# Fitting a helical minibinder to a Fic family protein

The site on this Fic family protein from Eubacteriales posed a problem of mixed chemistry. Its helices presented leucines, isoleucines and aromatic rings among lysines and glutamates, beside a loop rich in small polar residues. A binder had to cover the nonpolar surface while accommodating the polar groups around it.

Target sequence: MVTTLMEKLFKWMNEVKDKINPLILSSIFHYEFVFIHPFSDGNGRTARLWQTALLSNWKPLFKYIPIESIIRSNQEKYYNVIQKYNLVGNSNKFIEFMLEVILDAVKEMVRTTQETTQEKILNLIRDNTSITQKEMANILGMTRDGISYNIRILREKGILEIIGSTKNGEWKIYDKI

The starting design was a 63-residue minibinder that met the target with two helices: DDEEEEEEEFIVRLAMLLVEILMLLNGDDEDNEEEYRKMAQDAIEQFREANKAEKKLRKDRRR

Backbone model:
Amino acid sequence: MVTTLMEKLFKWMNEVKDKINPLILSSIFHYEFVFIHPFSDGNGRTARLWQTALLSNWKPLFKYIPIESIIRSNQEKYYNVIQKYNLVGNSNKFIEFMLEVILDAVKEMVRTTQETTQEKILNLIRDNTSITQKEMANILGMTRDGISYNIRILREKGILEIIGSTKNGEWKIYDKI
Amino acid sequence: DDEEEEEEEFIVRLAMLLVEILMLLNGDDEDNEEEYRKMAQDAIEQFREANKAEKKLRKDRRR
């Protein structure tokens, strides 16, 4: 029975994929996948990965949007909307939650894109205190020298410092007062 | 009646969220106001179609 339900879900998805916007489609798929519950464990994680994959196929920028991380930060509400409305007859409340999450994530991406180079570097360090300058250059589409120049400025301002060795060190950001 | 009104209000809210996301994703070009109005109308219809399609899918749950 679960196998048949999953086959119907995938058949439904393929039938409507060209008629319904991927933001709607991926959110309904996510909800229905969790509701069918095909695996003994990992159903939520699998559903979230599928949603990201569907969105990334539509717009590649979704590979870099932290939908999974934002859901983890709102985990209580996520499970509440799944549990509360699984008996009501539609997924509209879940879709609303997912669209709000996606909107917040897209707004965050737009904000980050509009920041100065130095703030972009600081944001990367906040996400990963062991990030290398090579990784920064790759992520930001800059030369290694451009990254190094901006890091020197941040260190001269007292905003940024490296602690430990140059190979195994961690970045430390100092708050402005 | 109250259920229909609540569902319609909810569909409109979902459509507005969808349009806001799409405007951000496509770049914030406000030169074509009619195109964005049509996007909102299309979003409402897409949610109506999605709700209908999902209802059919759920009949396969035996409940």

All structures and effects on binding below came from prediction and were never measured. Each trial changed the working design, meaning the best one so far, and was compared with it.

## Trial 1: I21L

I21L was predicted to be deleterious. In the binder's first helix, isoleucine lay against target L23, L99, I102 and L103. Leucine kept these partners and added V106, while binder L57 lost target W12. The isoleucine's shape may have fitted better, though the local contacts did not show why.

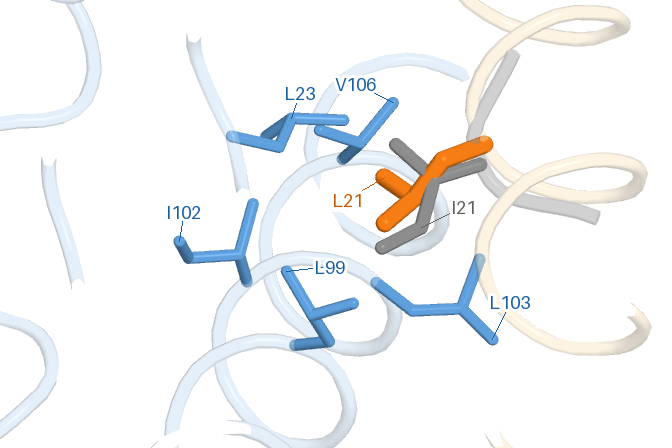
I21L among target L23, L99, I102, L103 and V106, with the old side chain gray, the new one orange and target residues blue. Only one of the repeated predictions is pictured each time, with dashes for its possible hydrogen bonds; some don't hold up in repeat predictions, and the text doesn't count them.

## Trial 2: R58T

With R58T, the design was predicted to bind worse. This second-helix arginine formed a salt bridge with target E32 and a hydrogen bond to the G89 backbone. Threonine merely touched G89, probably lacking the reach and charge for the job.

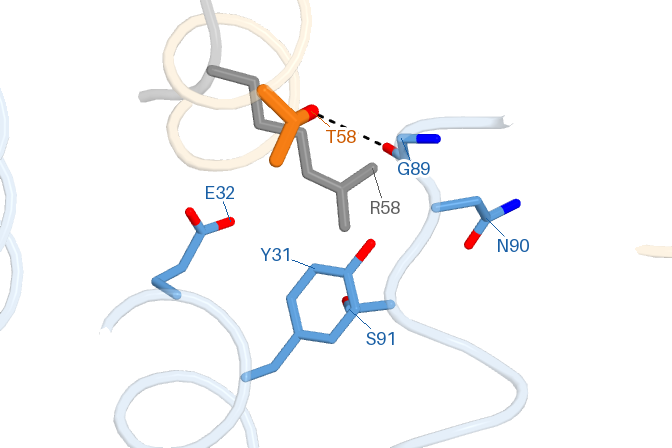
R58T near target E32, G89 and N90.

## Trial 3: Q46L, F47M and E54V

Together, Q46L, F47M and E54V were predicted to be strongly deleterious. In the second helix, L46 traded a hydrogen bond to the target's N21 backbone for contact with K19, and M47 kept target I24 but lost I95. V54 escaped the like charge of target E32 but gave up a hydrogen bond to S91. Any of these losses could have mattered.

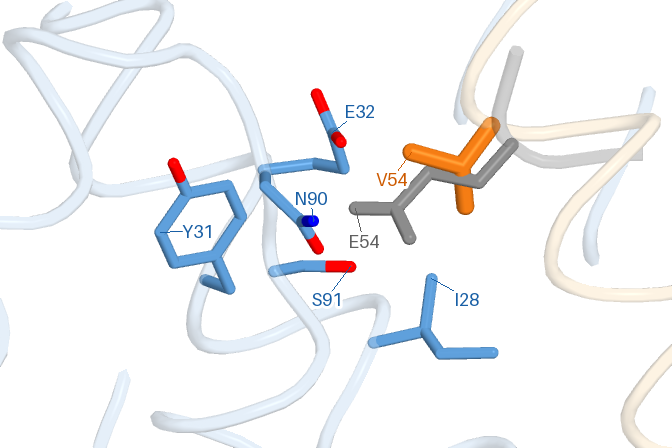
E54V near target I28, E32 and S91.

## Trial 4: L24Y

L24Y was predicted to be neutral and was not kept. Leucine rested on target V106 and K107, and tyrosine extended to L103 and V110 as well. There was apparently room for a ring, but little reward for it.

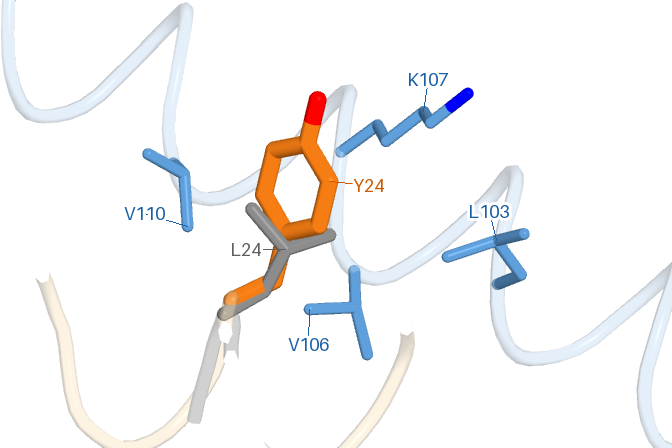
L24Y beside target L103, V106, K107 and V110.

## Trial 5: L22F, L57N and R62K

The combination of L22F, L57N and R62K was predicted to be neutral. F22 stayed on target W58 and exchanged L23 for N21, while binder position 62 made no lasting contact either way. N57 abandoned target K8, L9, W12 and E32, a loss that was either cheap or offset elsewhere. The working design stood.

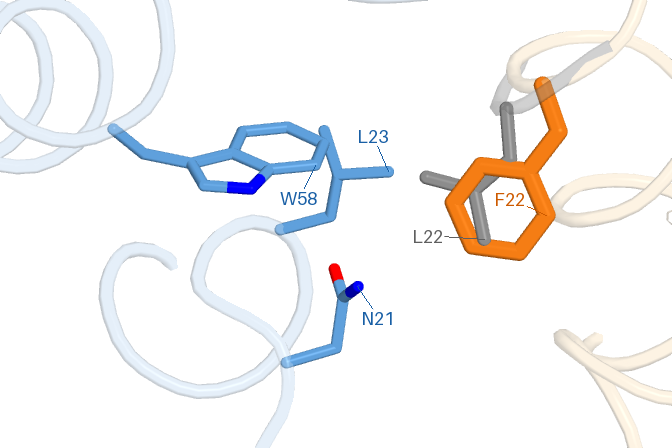
L22F near target N21, L23 and W58.

## Trial 6: E7M, L17F and L25M

A design carrying E7M, L17F and L25M was predicted to bind worse. Binder position 7 still only grazed the target, and F17 added target L103 to L99 and E100. M25 kept target W58, K59, L61 and F62 but lost V106. Flexible methionine may have filled this patch less well, though its effect was not isolated.

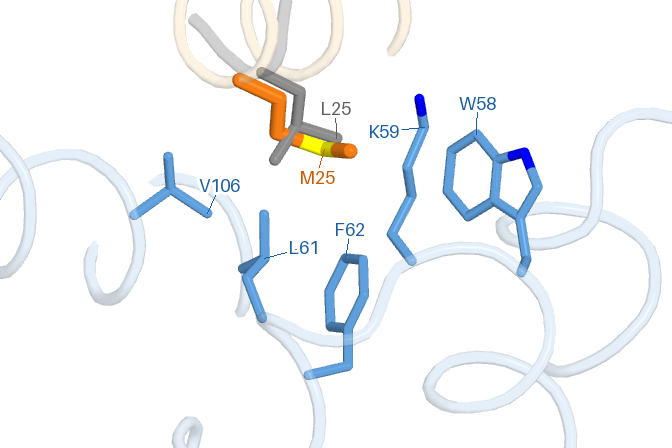
L25M with target W58, K59, L61, F62 and V106.

## Trial 7: I21L, L24H and D60Q

Combining I21L, L24H and D60Q was predicted to be deleterious. Binder L21 retained the isoleucine's partners, the more polar H24 lost target V106, and Q60 gained a hydrogen bond to target K8. Since I21L had been unfavorable alone, it could have accounted for the result.

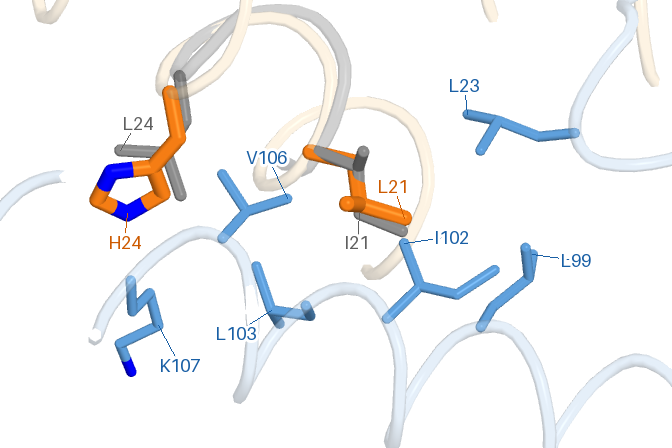
I21L and L24H near target L23, L99, I102, L103, V106 and K107.

## Trial 8: L18H, A50T and L57I

L18H, A50T and L57I together were predicted to bind worse. H18 added target N21 but placed a polar ring against nonpolar L23 and I24, a plausible cost. T50 reached target I28 as well as I20, whereas I57 retained only target W12.

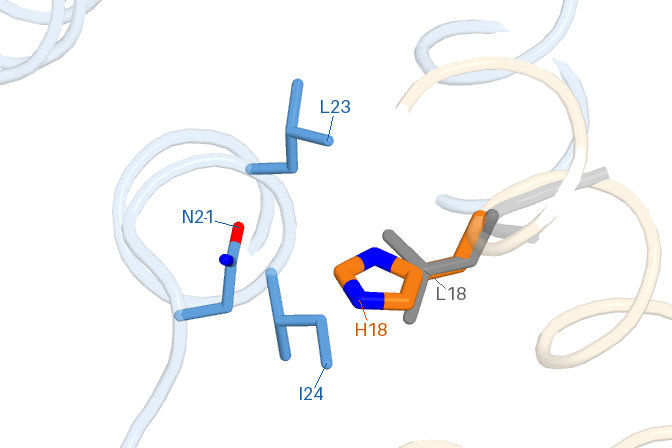
L18H beside target N21, L23 and I24.

## Trial 9: L14F, L18M and L25N

The set L14F, L18M and L25N was predicted to be strongly deleterious. The original first-helix leucines had touched target residues including I95, I24 and W58, respectively. The variant could not be placed reliably, so its contacts offered no explanation. Putting polar asparagine where leucine had covered aromatic surface was one possible cause.

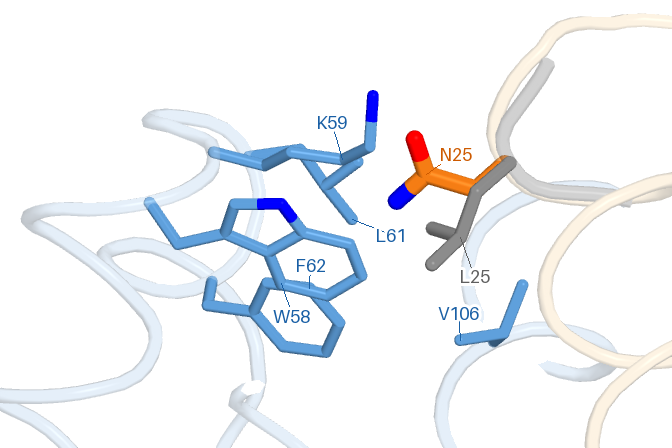
L25N with target W58, K59, L61, F62 and V106.

## Trial 10: E20R

E20R was predicted to be beneficial and entered the working design. Both side chains lay on target L103, but a salt bridge with K107 gave way to neighboring positive charges, so local electrostatics did not explain the gain. In the other helix, binder E54 gained contact with target N90 and a hydrogen bond to the S91 backbone, perhaps reflecting a small shift in seating.

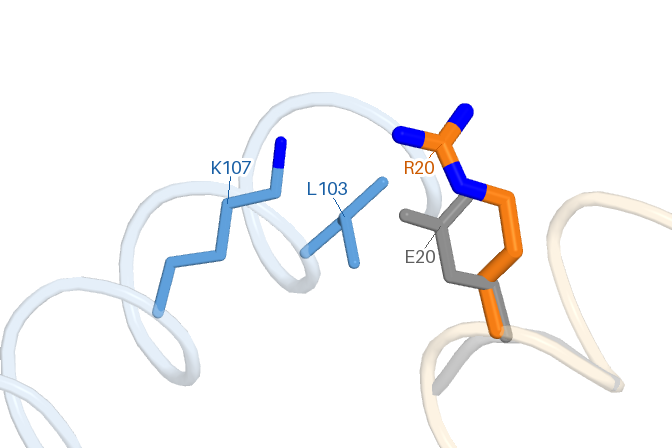
E20R beside target L103 and K107.

## Trial 11: R13V, A43M and Q46H

With R13V, A43M and Q46H, the design was predicted to bind better, and all three were carried forward. V13 gave up a salt bridge with target E96. M43 reached target N21, which alanine had not held. H46 preserved the hydrogen bond to the N21 backbone while also lying against target I20 and N21. Fuller coverage of this loop may have helped, though no single change could be credited.

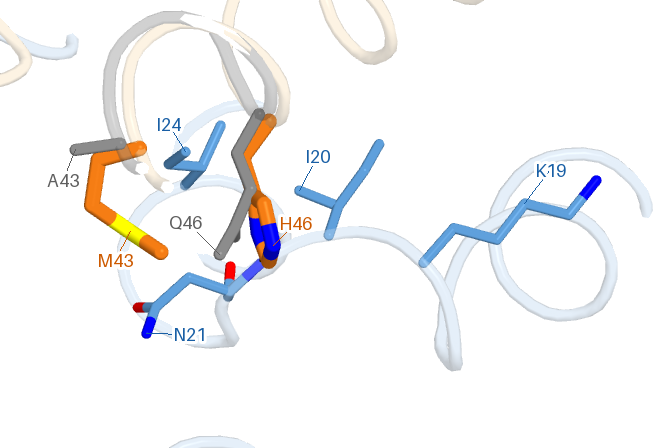
Q46H and A43M near target K19, I20, N21 and I24.

## Trial 12: L14Q

L14Q was predicted to be deleterious. Leucine had rested on target N92 and E96, whereas glutamine hydrogen-bonded to the N92 backbone and touched I95. Binder F10 also lost target E96, and binder E54 lost its bond to the target's S91 backbone. The new hydrogen bond may not have repaid the cost of removing water from an amide.

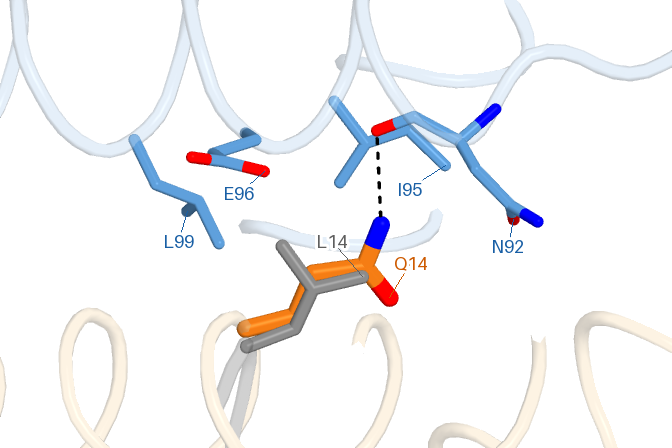
L14Q near target N92, I95, E96 and L99.

## Trial 13: E49I, L57F and R62F

The changes E49I, L57F and R62F were jointly predicted to be beneficial and joined the working design. I49 offered target I20 a nonpolar neighbor in place of a charged one. F57 presented a broader surface to the same target residues, K8, L9, W12 and E32, while F62 only brushed target M1. Binder N51 also gained a hydrogen bond to target N92. Better nonpolar matching was a plausible explanation for the group.

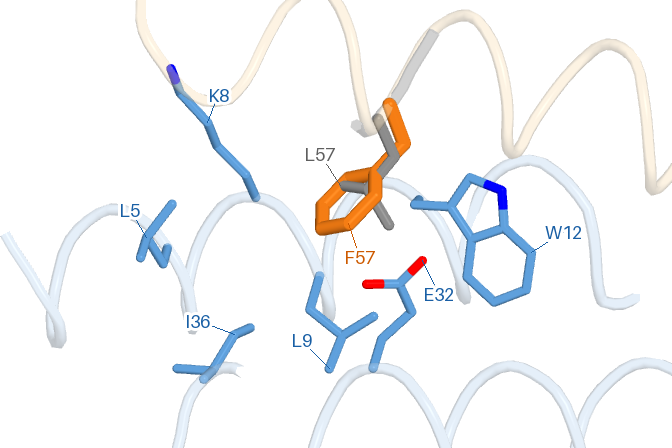
L57F among target K8, L9, W12 and E32.

## Trial 14: L18A, F47L and A50M

L18A, F47L and A50M together were predicted to bind far worse. Binder L18 had by now spanned target N21, L23, I24 and L99, a surface that alanine scarcely reached. L47 lost target I95, as methionine had earlier. M50 spread from target I20 to I24 and I28, but seemingly could not compensate for the two smaller side chains.

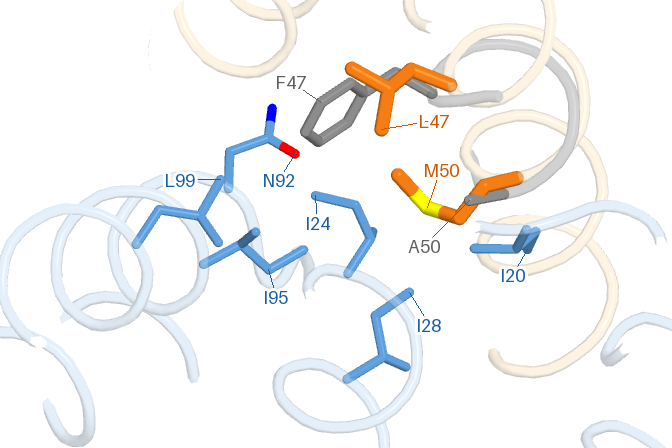
A50M and F47L near target I20, I24, I28 and I95.

## Trial 15: L22E

The change L22E was predicted to be neutral and was set aside. Glutamate kept the contact with target W58 and added a hydrogen bond to N21, while binder L25 lost target L61. Tolerance of a charge suggested that this position lay at the rim of the interface.

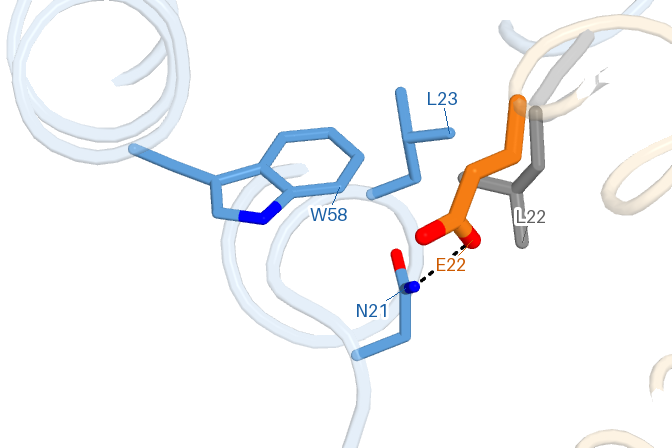
L22E near target N21, L23 and W58.

## Trial 16: L18S, L24V and N51L

Making L18S, L24V and N51L together was predicted to be strongly deleterious. Small, polar S18 only skimmed target L23 and L99, and L51 lost the hydrogen bond to target N92. V24 kept target V106 and K107, so suspicion fell mainly on the other two changes.

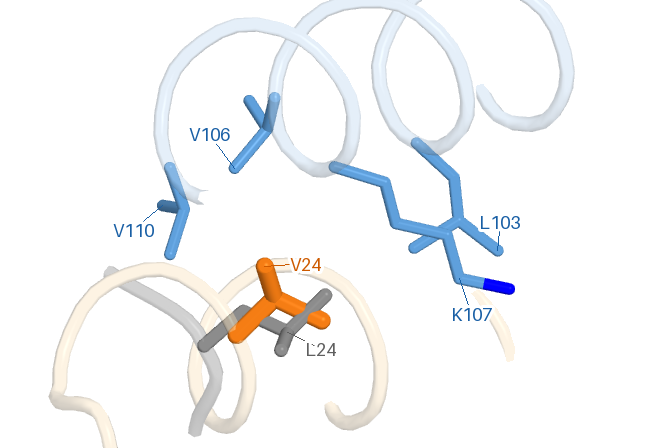
L24V beside target L103, V106, K107 and V110.

## Trial 17: E7N

E7N was predicted to be neutral, so glutamate stayed. It had come to hydrogen-bond with target N90 and N92, and asparagine kept only the bond to N92. The bond to N90 was apparently dispensable or offset by rearrangements nearby.

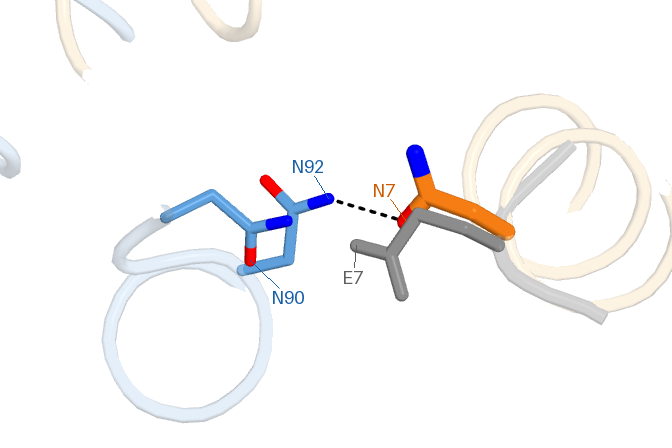
E7N near target N90 and N92.

## The final design and the target's preferences

The best design came from trial 13 and carried R13V, E20R, A43M, Q46H, E49I, L57F and R62F. It was predicted to bind far better than the start, with a confidently modelled interface.

Final sequence: DDEEEEEEEFIVVLAMLLVRILMLLNGDDEDNEEEYRKMAQDMIEHFRIANKAEKKFRKDRFR

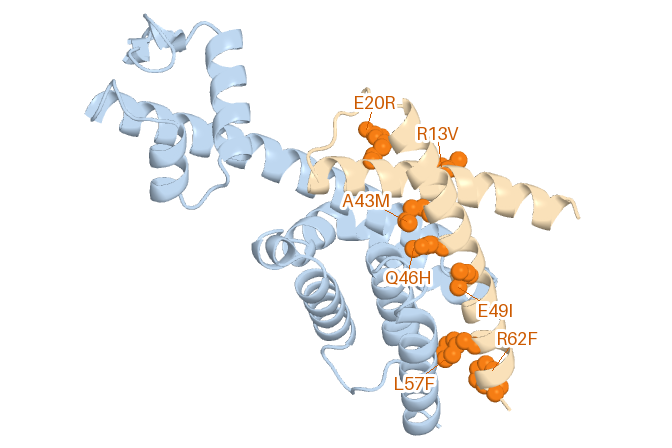
The final complex, with the target pale blue, the binder pale orange and side chains that differ from the start shown as orange spheres.

The predictions favored a nonpolar core, with binder L18, I21 and F47 covering target L23, I24, I95, L99, I102 and L103. Binder L14 lay beside target N92 and E96, and binder L25 covered target W58, L61, F62 and V106. Single changes supported isoleucine over leucine at binder position 21 and leucine over glutamine at 14. Every design that replaced binder L18, L25 or F47 was predicted to bind worse, although each carried other changes too.

Around this core, the predictions favored a long, positive side chain at binder position 58, reaching target E32 and the loop around G89. The best design also retained binder N51 and E54 as hydrogen-bond partners for target N92 and S91. Binder M43, H46 and I49 at the target's I20–N21 loop, and binder F57 beside target W12, were favored as members of groups. Arginine was preferred to glutamate at binder position 20, despite target K107, while positions 7, 22 and 24 tolerated some variation.

Above all, the predictions argued against making core side chains smaller or more polar, shortening binder R58, and assuming that an extra contact or salt bridge would strengthen binding.